# Antibody Fv variants against a MIP18 family-like protein

Target, a MIP18 family-like domain-containing protein from the Terrabacteria group: MLSVTRFLAPGTETAQLREELRSVIDPELGIDIVSLGLVYGVELNGRVAAVVMTTTTPACPLGEYLTDEVRRVLVESGAVDRVEVVITHAPAWSADMMSAETKQAFGW

Starting Fv, with heavy chain (HC) and light chain (LC) each numbered sequentially: VH: EVQLVQSGAEVKKPGSSVKVSCKASGGIFNNYAISWVRQAPGQGLEWMGGIIPILGIANYAQKFQGRVTITADESTSTAYMELSSLRSEDTAVYYCARRSILGDDNSLSWGQGTLVTVSS VL: NFMLTQPHSVSESPGKTVTISCTRSSGSIRYSSVYWYQQRPGSAPTTVIYRNSERPSGVPDRFSGSIDSSSNSASLTISGLKTEDEADYYCQSLDLSTRSYVFGGGTKLTVL

Every structure and outcome here comes from computed predictions of the interface, not from measurement.

## LC Y35H

Can histidine stand in for this CDR-L1 tyrosine?

Prediction: LC Y35H scores below the starting design. The tyrosine hydrogen bonds to target E28, which the shorter histidine may struggle to reach. The variant has no reliable pose to confirm this, and the starting design stays.

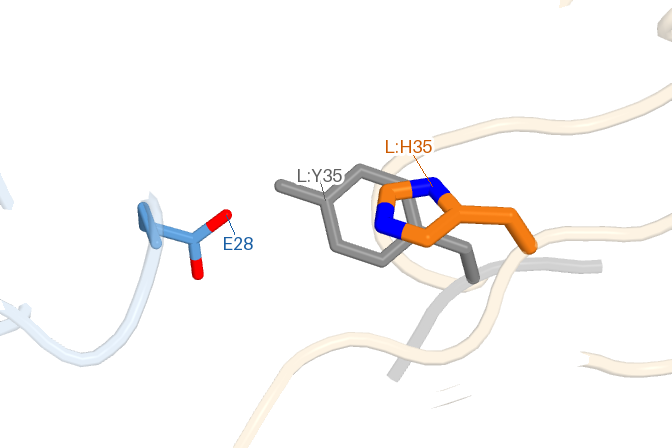
LC Y35H near target E28, with the old side chain gray, the new one orange and the target blue. Only one of the repeated predictions is pictured each time, with dashes for its possible hydrogen bonds; some don't hold up in repeat predictions, and the text doesn't count them.

## HC L55S

What happens when a CDR-H2 leucine becomes serine?

Prediction: HC L55S is predicted to destabilize the complex. Leucine rests against target S35 and M98. The new contacts are uncertain, but small, polar serine probably offers too little nonpolar surface to replace it.

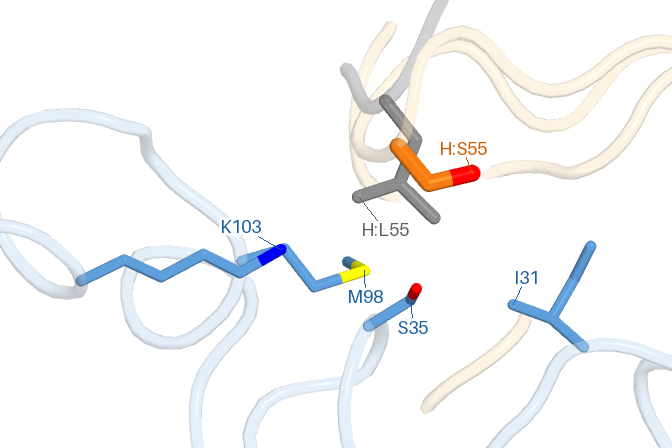
HC L55S, overlaid on the earlier pose, with target I31, S35, M98 and K103.

## LC Y101K

How does lysine fare in place of this CDR-L3 tyrosine?

Prediction: LC Y101K scores below the starting design. Tyrosine hydrogen bonds to the backbone of target E28, while the lysine variant cannot be placed with confidence. A positive charge might seem to suit a nearby glutamate, but a rigid ring may present a donor to the backbone more precisely.

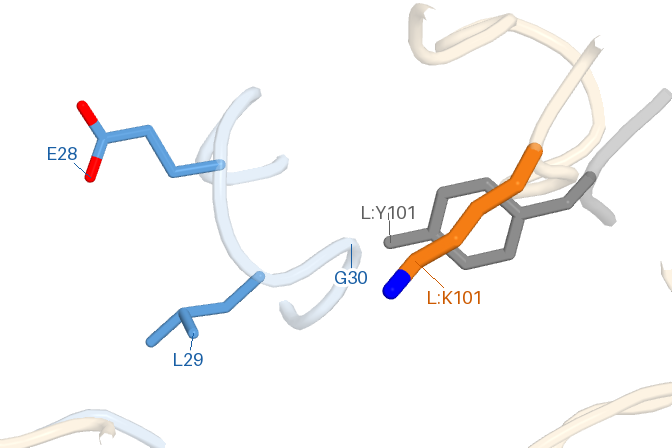
LC Y101K beside target E28, L29 and G30.

## LC Y35N

Does an amide suit LC position 35?

Prediction: LC Y35N is predicted to destabilize the complex. Asparagine can donate hydrogen bonds, but it is probably too short to reproduce tyrosine's bond to target E28. Its actual placement remains unclear.

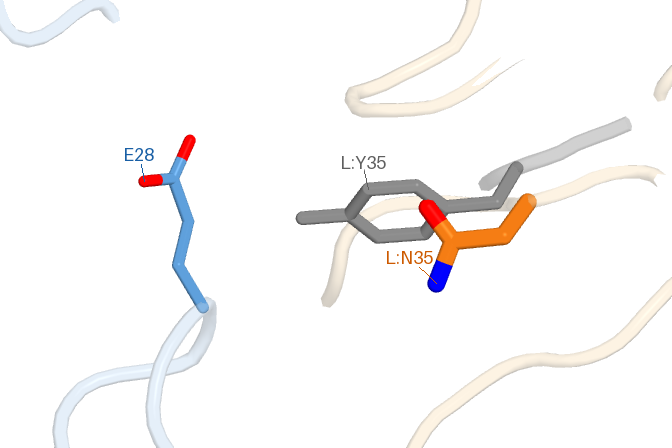
LC Y35N with target E28.

## LC S33F

What follows from replacing a CDR-L1 serine with phenylalanine?

Prediction: LC S33F scores far above the starting design and becomes the best design so far. Serine's hydrogen bond to target E28 gives way to a ring lying against target E28, P61 and L62. Burying this larger surface plausibly outweighs the lost bond.

Contacts shift elsewhere too. HC I57 now meets target I31 and HC N59 hydrogen bonds to the backbone of target G30, while HC R99 loses its bond to the backbone of target E28.

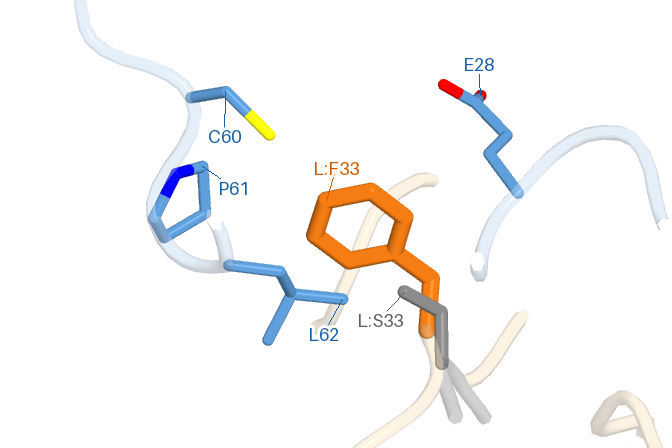
LC S33F among target E28, C60, P61 and L62.

## HC I52Q

Can glutamine take over from this CDR-H2 isoleucine?

Prediction: HC I52Q is predicted to destabilize the complex greatly. Isoleucine sits against target I31 and M98, both hydrophobic. No dependable pose emerges for the variant, but burying an amide there without hydrogen bond partners would likely be costly.

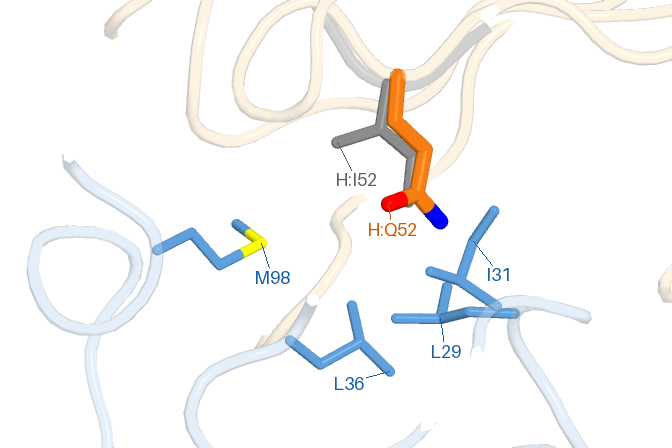
HC I52Q, overlaid on the earlier pose, with target L29, I31, L36 and M98.

## LC F33Y

What does adding a hydroxyl to the ring at LC position 33 do?

Prediction: LC F33Y scores below the best design so far, so phenylalanine stays. Both rings touch target E28, P61 and L62, and the contacts do not explain the difference. The hydroxyl may lose water without gaining a partner.

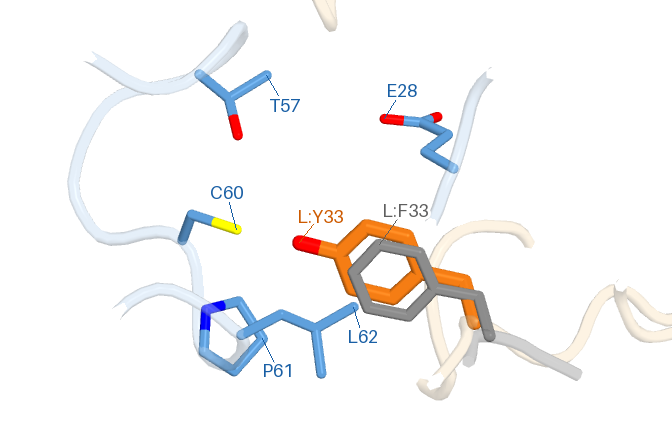
LC F33Y with target E28, T57, C60, P61 and L62.

## LC Y35L

How does a nonpolar side chain fare at LC position 35?

Prediction: LC Y35L scores about level with the best design so far and is not carried forward. Tyrosine's hydrogen bond to target E28 disappears, and leucine makes no persistent target contact. The bond therefore seems dispensable here, and its loss alone may not explain the histidine and asparagine results. Those swaps were made before LC S33F, however, so the comparison is imperfect.

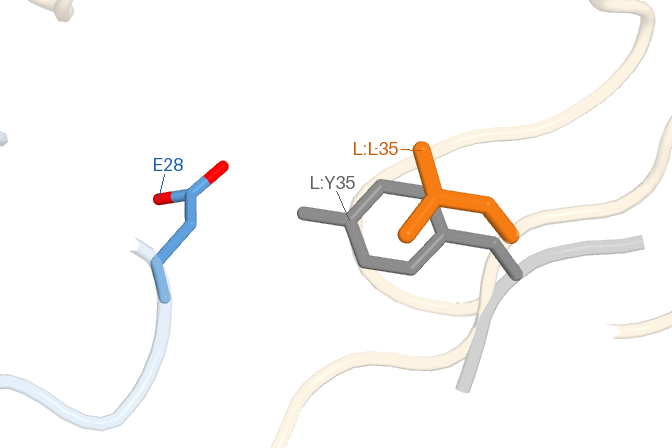
LC Y35L near target E28.

## LC L96Y/Y101E

What comes of placing tyrosine and glutamate in CDR-L3 together?

Prediction: LC L96Y/Y101E scores far below the best design so far. Beforehand, LC L96 contacts target I25, P27 and Y65, and LC Y101 bonds to the backbone of target E28. Afterward, the binding geometry is uncertain. The new ring may crowd its site and the glutamate may repel target E28, but this variant cannot separate the effects.

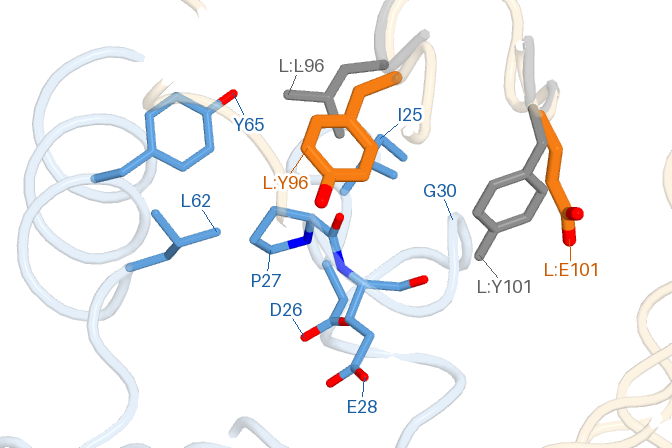
LC L96Y/Y101E, overlaid on the earlier pose, with target residues including I25, P27, E28 and Y65.

## HC L55F

Does an aromatic ring suit HC position 55?

Prediction: HC L55F is predicted to destabilize the complex severely. Leucine fits against target S35 and M98, whereas the phenylalanine variant has no trustworthy pose. Since serine also scores below leucine, size and shape probably matter here along with hydrophobicity.

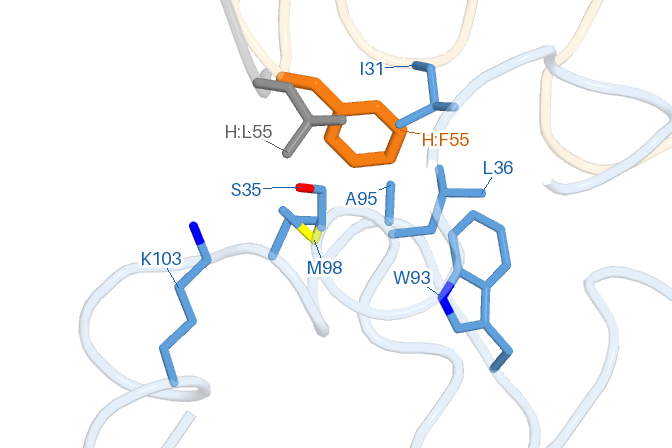
HC L55F with target residues including I31, S35, L36 and M98.

## LC L96F

How does phenylalanine alone fare at LC position 96?

Prediction: LC L96F scores far below the best design so far. What replaces leucine's packing against target I25, P27 and Y65 is unresolved. With LC Y101 intact this time, the result suggests that a bulky ring at LC position 96 is enough to disrupt the fit.

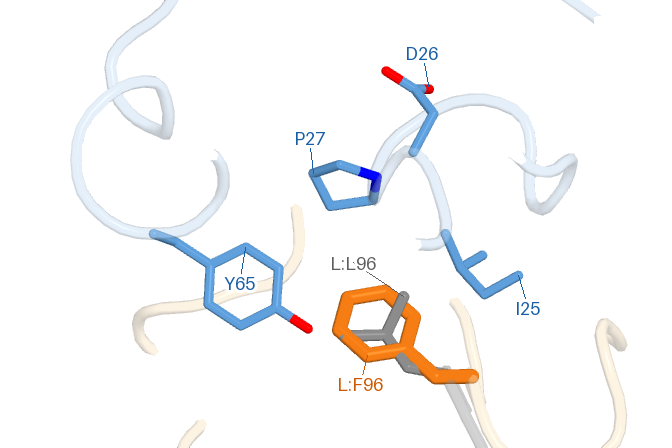
LC L96F beside target I25, D26, P27 and Y65.

## HC N106R

What changes when a CDR-H3 asparagine becomes arginine?

Prediction: HC N106R is predicted to stabilize the complex and is carried forward. The asparagine, which bonds to target E28 in the starting design, has no lasting target contact by this stage. Arginine lies against target E28, forms a salt bridge with it and hydrogen bonds to target T56. Its reach and positive charge likely account for the gain.

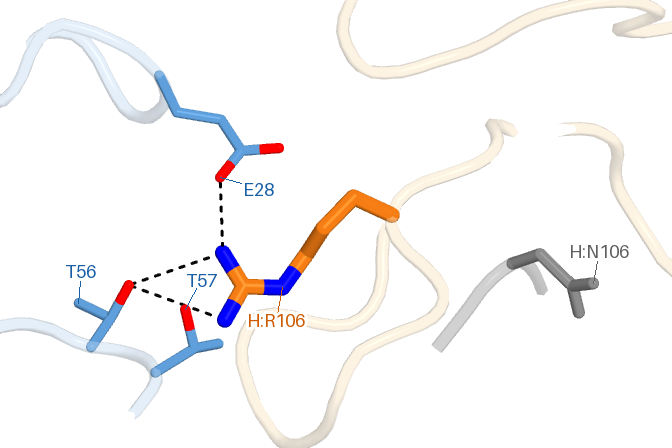
HC N106R with target E28, T56 and T57, the earlier binder overlaid on the new pose.

## HC L102V

Does it matter if this CDR-H3 leucine shortens to valine?

Prediction: HC L102V scores above the best design so far and is kept. Leucine only grazes target S94 and A95, and valine just brushes target W93 and A95. Such faint contacts do not explain the gain, though a beta-branched side chain might favor a useful loop shape.

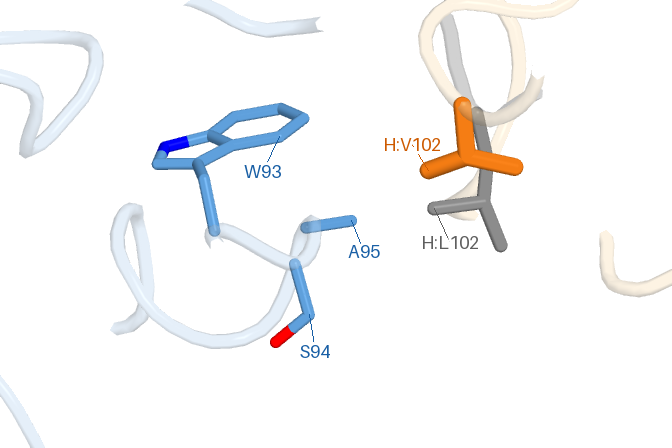
HC L102V near target W93, S94 and A95.

## HC N30R/I54V

What is the effect of pairing a CDR-H1 arginine with a CDR-H2 valine?

Prediction: HC N30R/I54V leaves predicted stability about the same, and neither swap is kept. HC N30 scarcely reaches target A95, while arginine forms a salt bridge with target D96. At HC position 54, valine retains isoleucine's contacts with target M98 and S99. The swaps may each be neutral or may cancel, so a new salt bridge does not guarantee a gain.

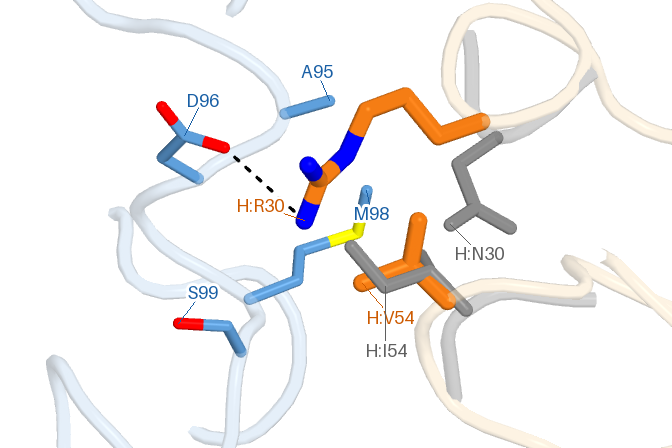
HC N30R/I54V with target A95, D96, M98 and S99.

## HC L55H/LC R51G

How does the complex respond to histidine in CDR-H2 and glycine in CDR-L2?

Prediction: HC L55H/LC R51G scores below the best design so far. Histidine touches target I31 instead of leucine's partners, target S35 and M98. Glycine gives up arginine's packing and salt bridge with target E28 and its hydrogen bond to target T57.

Elsewhere, HC R99 regains its bond to the backbone of target E28, but HC N59 loses its bond to target G30, HC I101 its packing against target M98, and LC Y35 its bond to target E28. Either swap, or both, could be responsible.

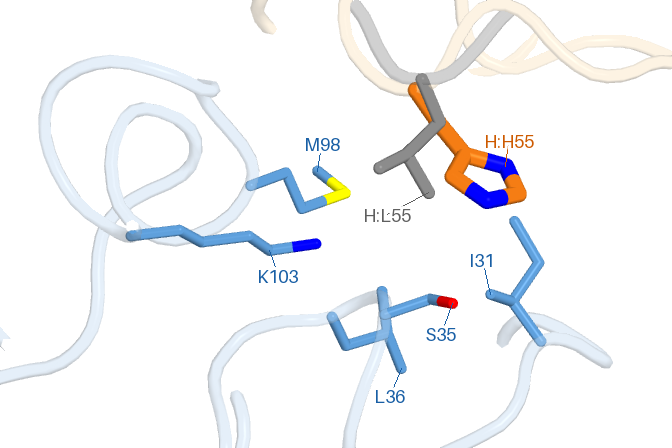
HC L55H with target I31, S35, L36, M98 and K103.

## HC D104N/LC L96T

What happens with asparagine in CDR-H3 and threonine in CDR-L3?

Prediction: HC D104N/LC L96T is predicted to stabilize the complex, and both swaps are kept. Aspartate and asparagine alike only skim target T57. Threonine preserves leucine's contacts with target I25 and P27 but drops target Y65. The contacts offer no clear explanation. Removing a negative charge may help against an acidic target loop, but neither swap is tested alone.

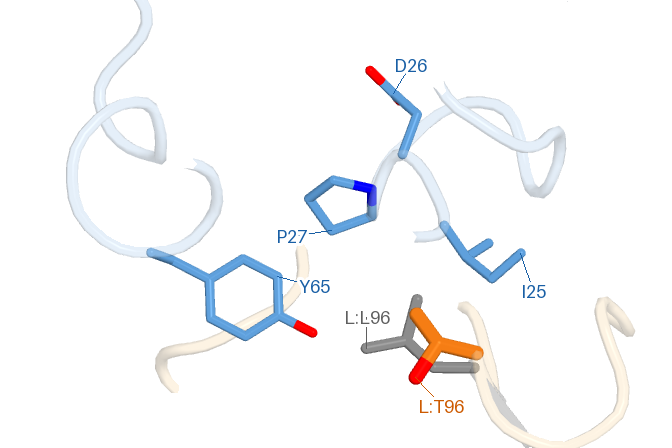
LC L96T beside target I25, D26, P27 and Y65.

## HC G103S

Can serine replace this CDR-H3 glycine?

Prediction: HC G103S scores about even with the best design so far and is not adopted. Both residues make only marginal contact with target T57, so the added side chain appears to contribute little.

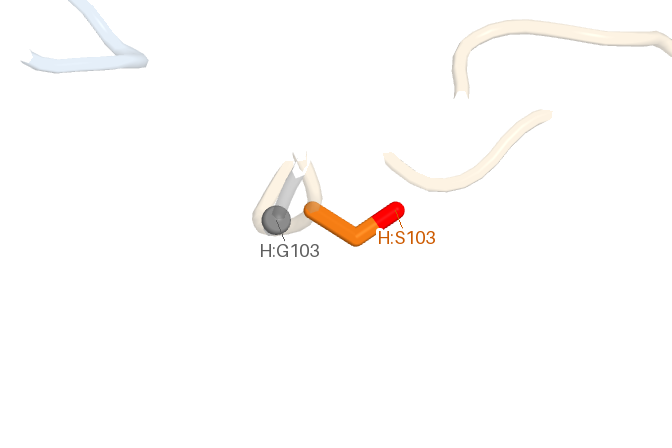
HC G103S, with no target residue close enough to be drawn.

## HC L102V/D104N/N106R with LC S33F/L96T

The best design overall carries these swaps, scores far above the starting design and has a confidently predicted interface.

Its sequence: VH: EVQLVQSGAEVKKPGSSVKVSCKASGGIFNNYAISWVRQAPGQGLEWMGGIIPILGIANYAQKFQGRVTITADESTSTAYMELSSLRSEDTAVYYCARRSIVGNDRSLSWGQGTLVTVSS VL: NFMLTQPHSVSESPGKTVTISCTRSSGSIRYSFVYWYQQRPGSAPTTVIYRNSERPSGVPDRFSGSIDSSSNSASLTISGLKTEDEADYYCQSLDTSTRSYVFGGGTKLTVL

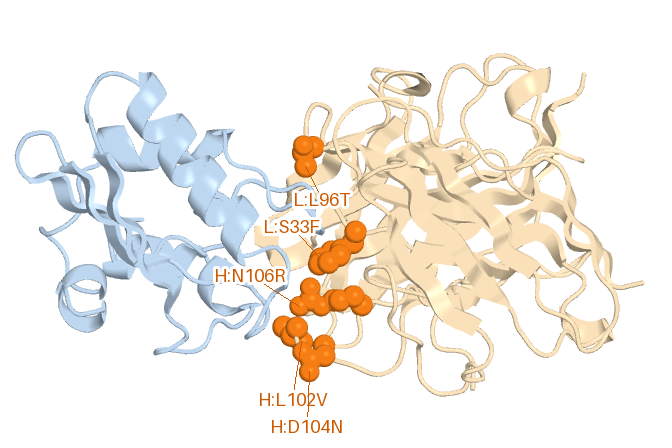
The final complex, with the target pale blue, the binder pale orange and side chains that differ from the start as orange spheres.

## What the predictions favor

The predictions favor surrounding target E28 with positive charge, hydrogen bond donors and aromatic surface. HC R106 and LC R51 form salt bridges with it and bond to target T56 and T57, respectively. LC Y35 and LC Y101 add hydrogen bonds to target E28, the latter to its backbone. LC F33, the source of the largest gain, covers target E28, P61 and L62.

Aliphatic side chains suit the hydrophobic patch around target I31 and M98, which is met by HC I52, I54, L55 and I57, with HC I101 extending to target L29 and W93. LC L94, T96 and R99 cover the area around target I25 and P27, and LC Y31 rests against target Y65.

The predictions argue against glutamine at HC position 52, serine or phenylalanine at HC position 55, aromatic rings at LC position 96 and charged replacements for LC Y101. They prefer phenylalanine to tyrosine or serine at LC position 33. LC position 35 tolerates leucine alongside LC F33, while histidine and asparagine are disfavored there in the starting design.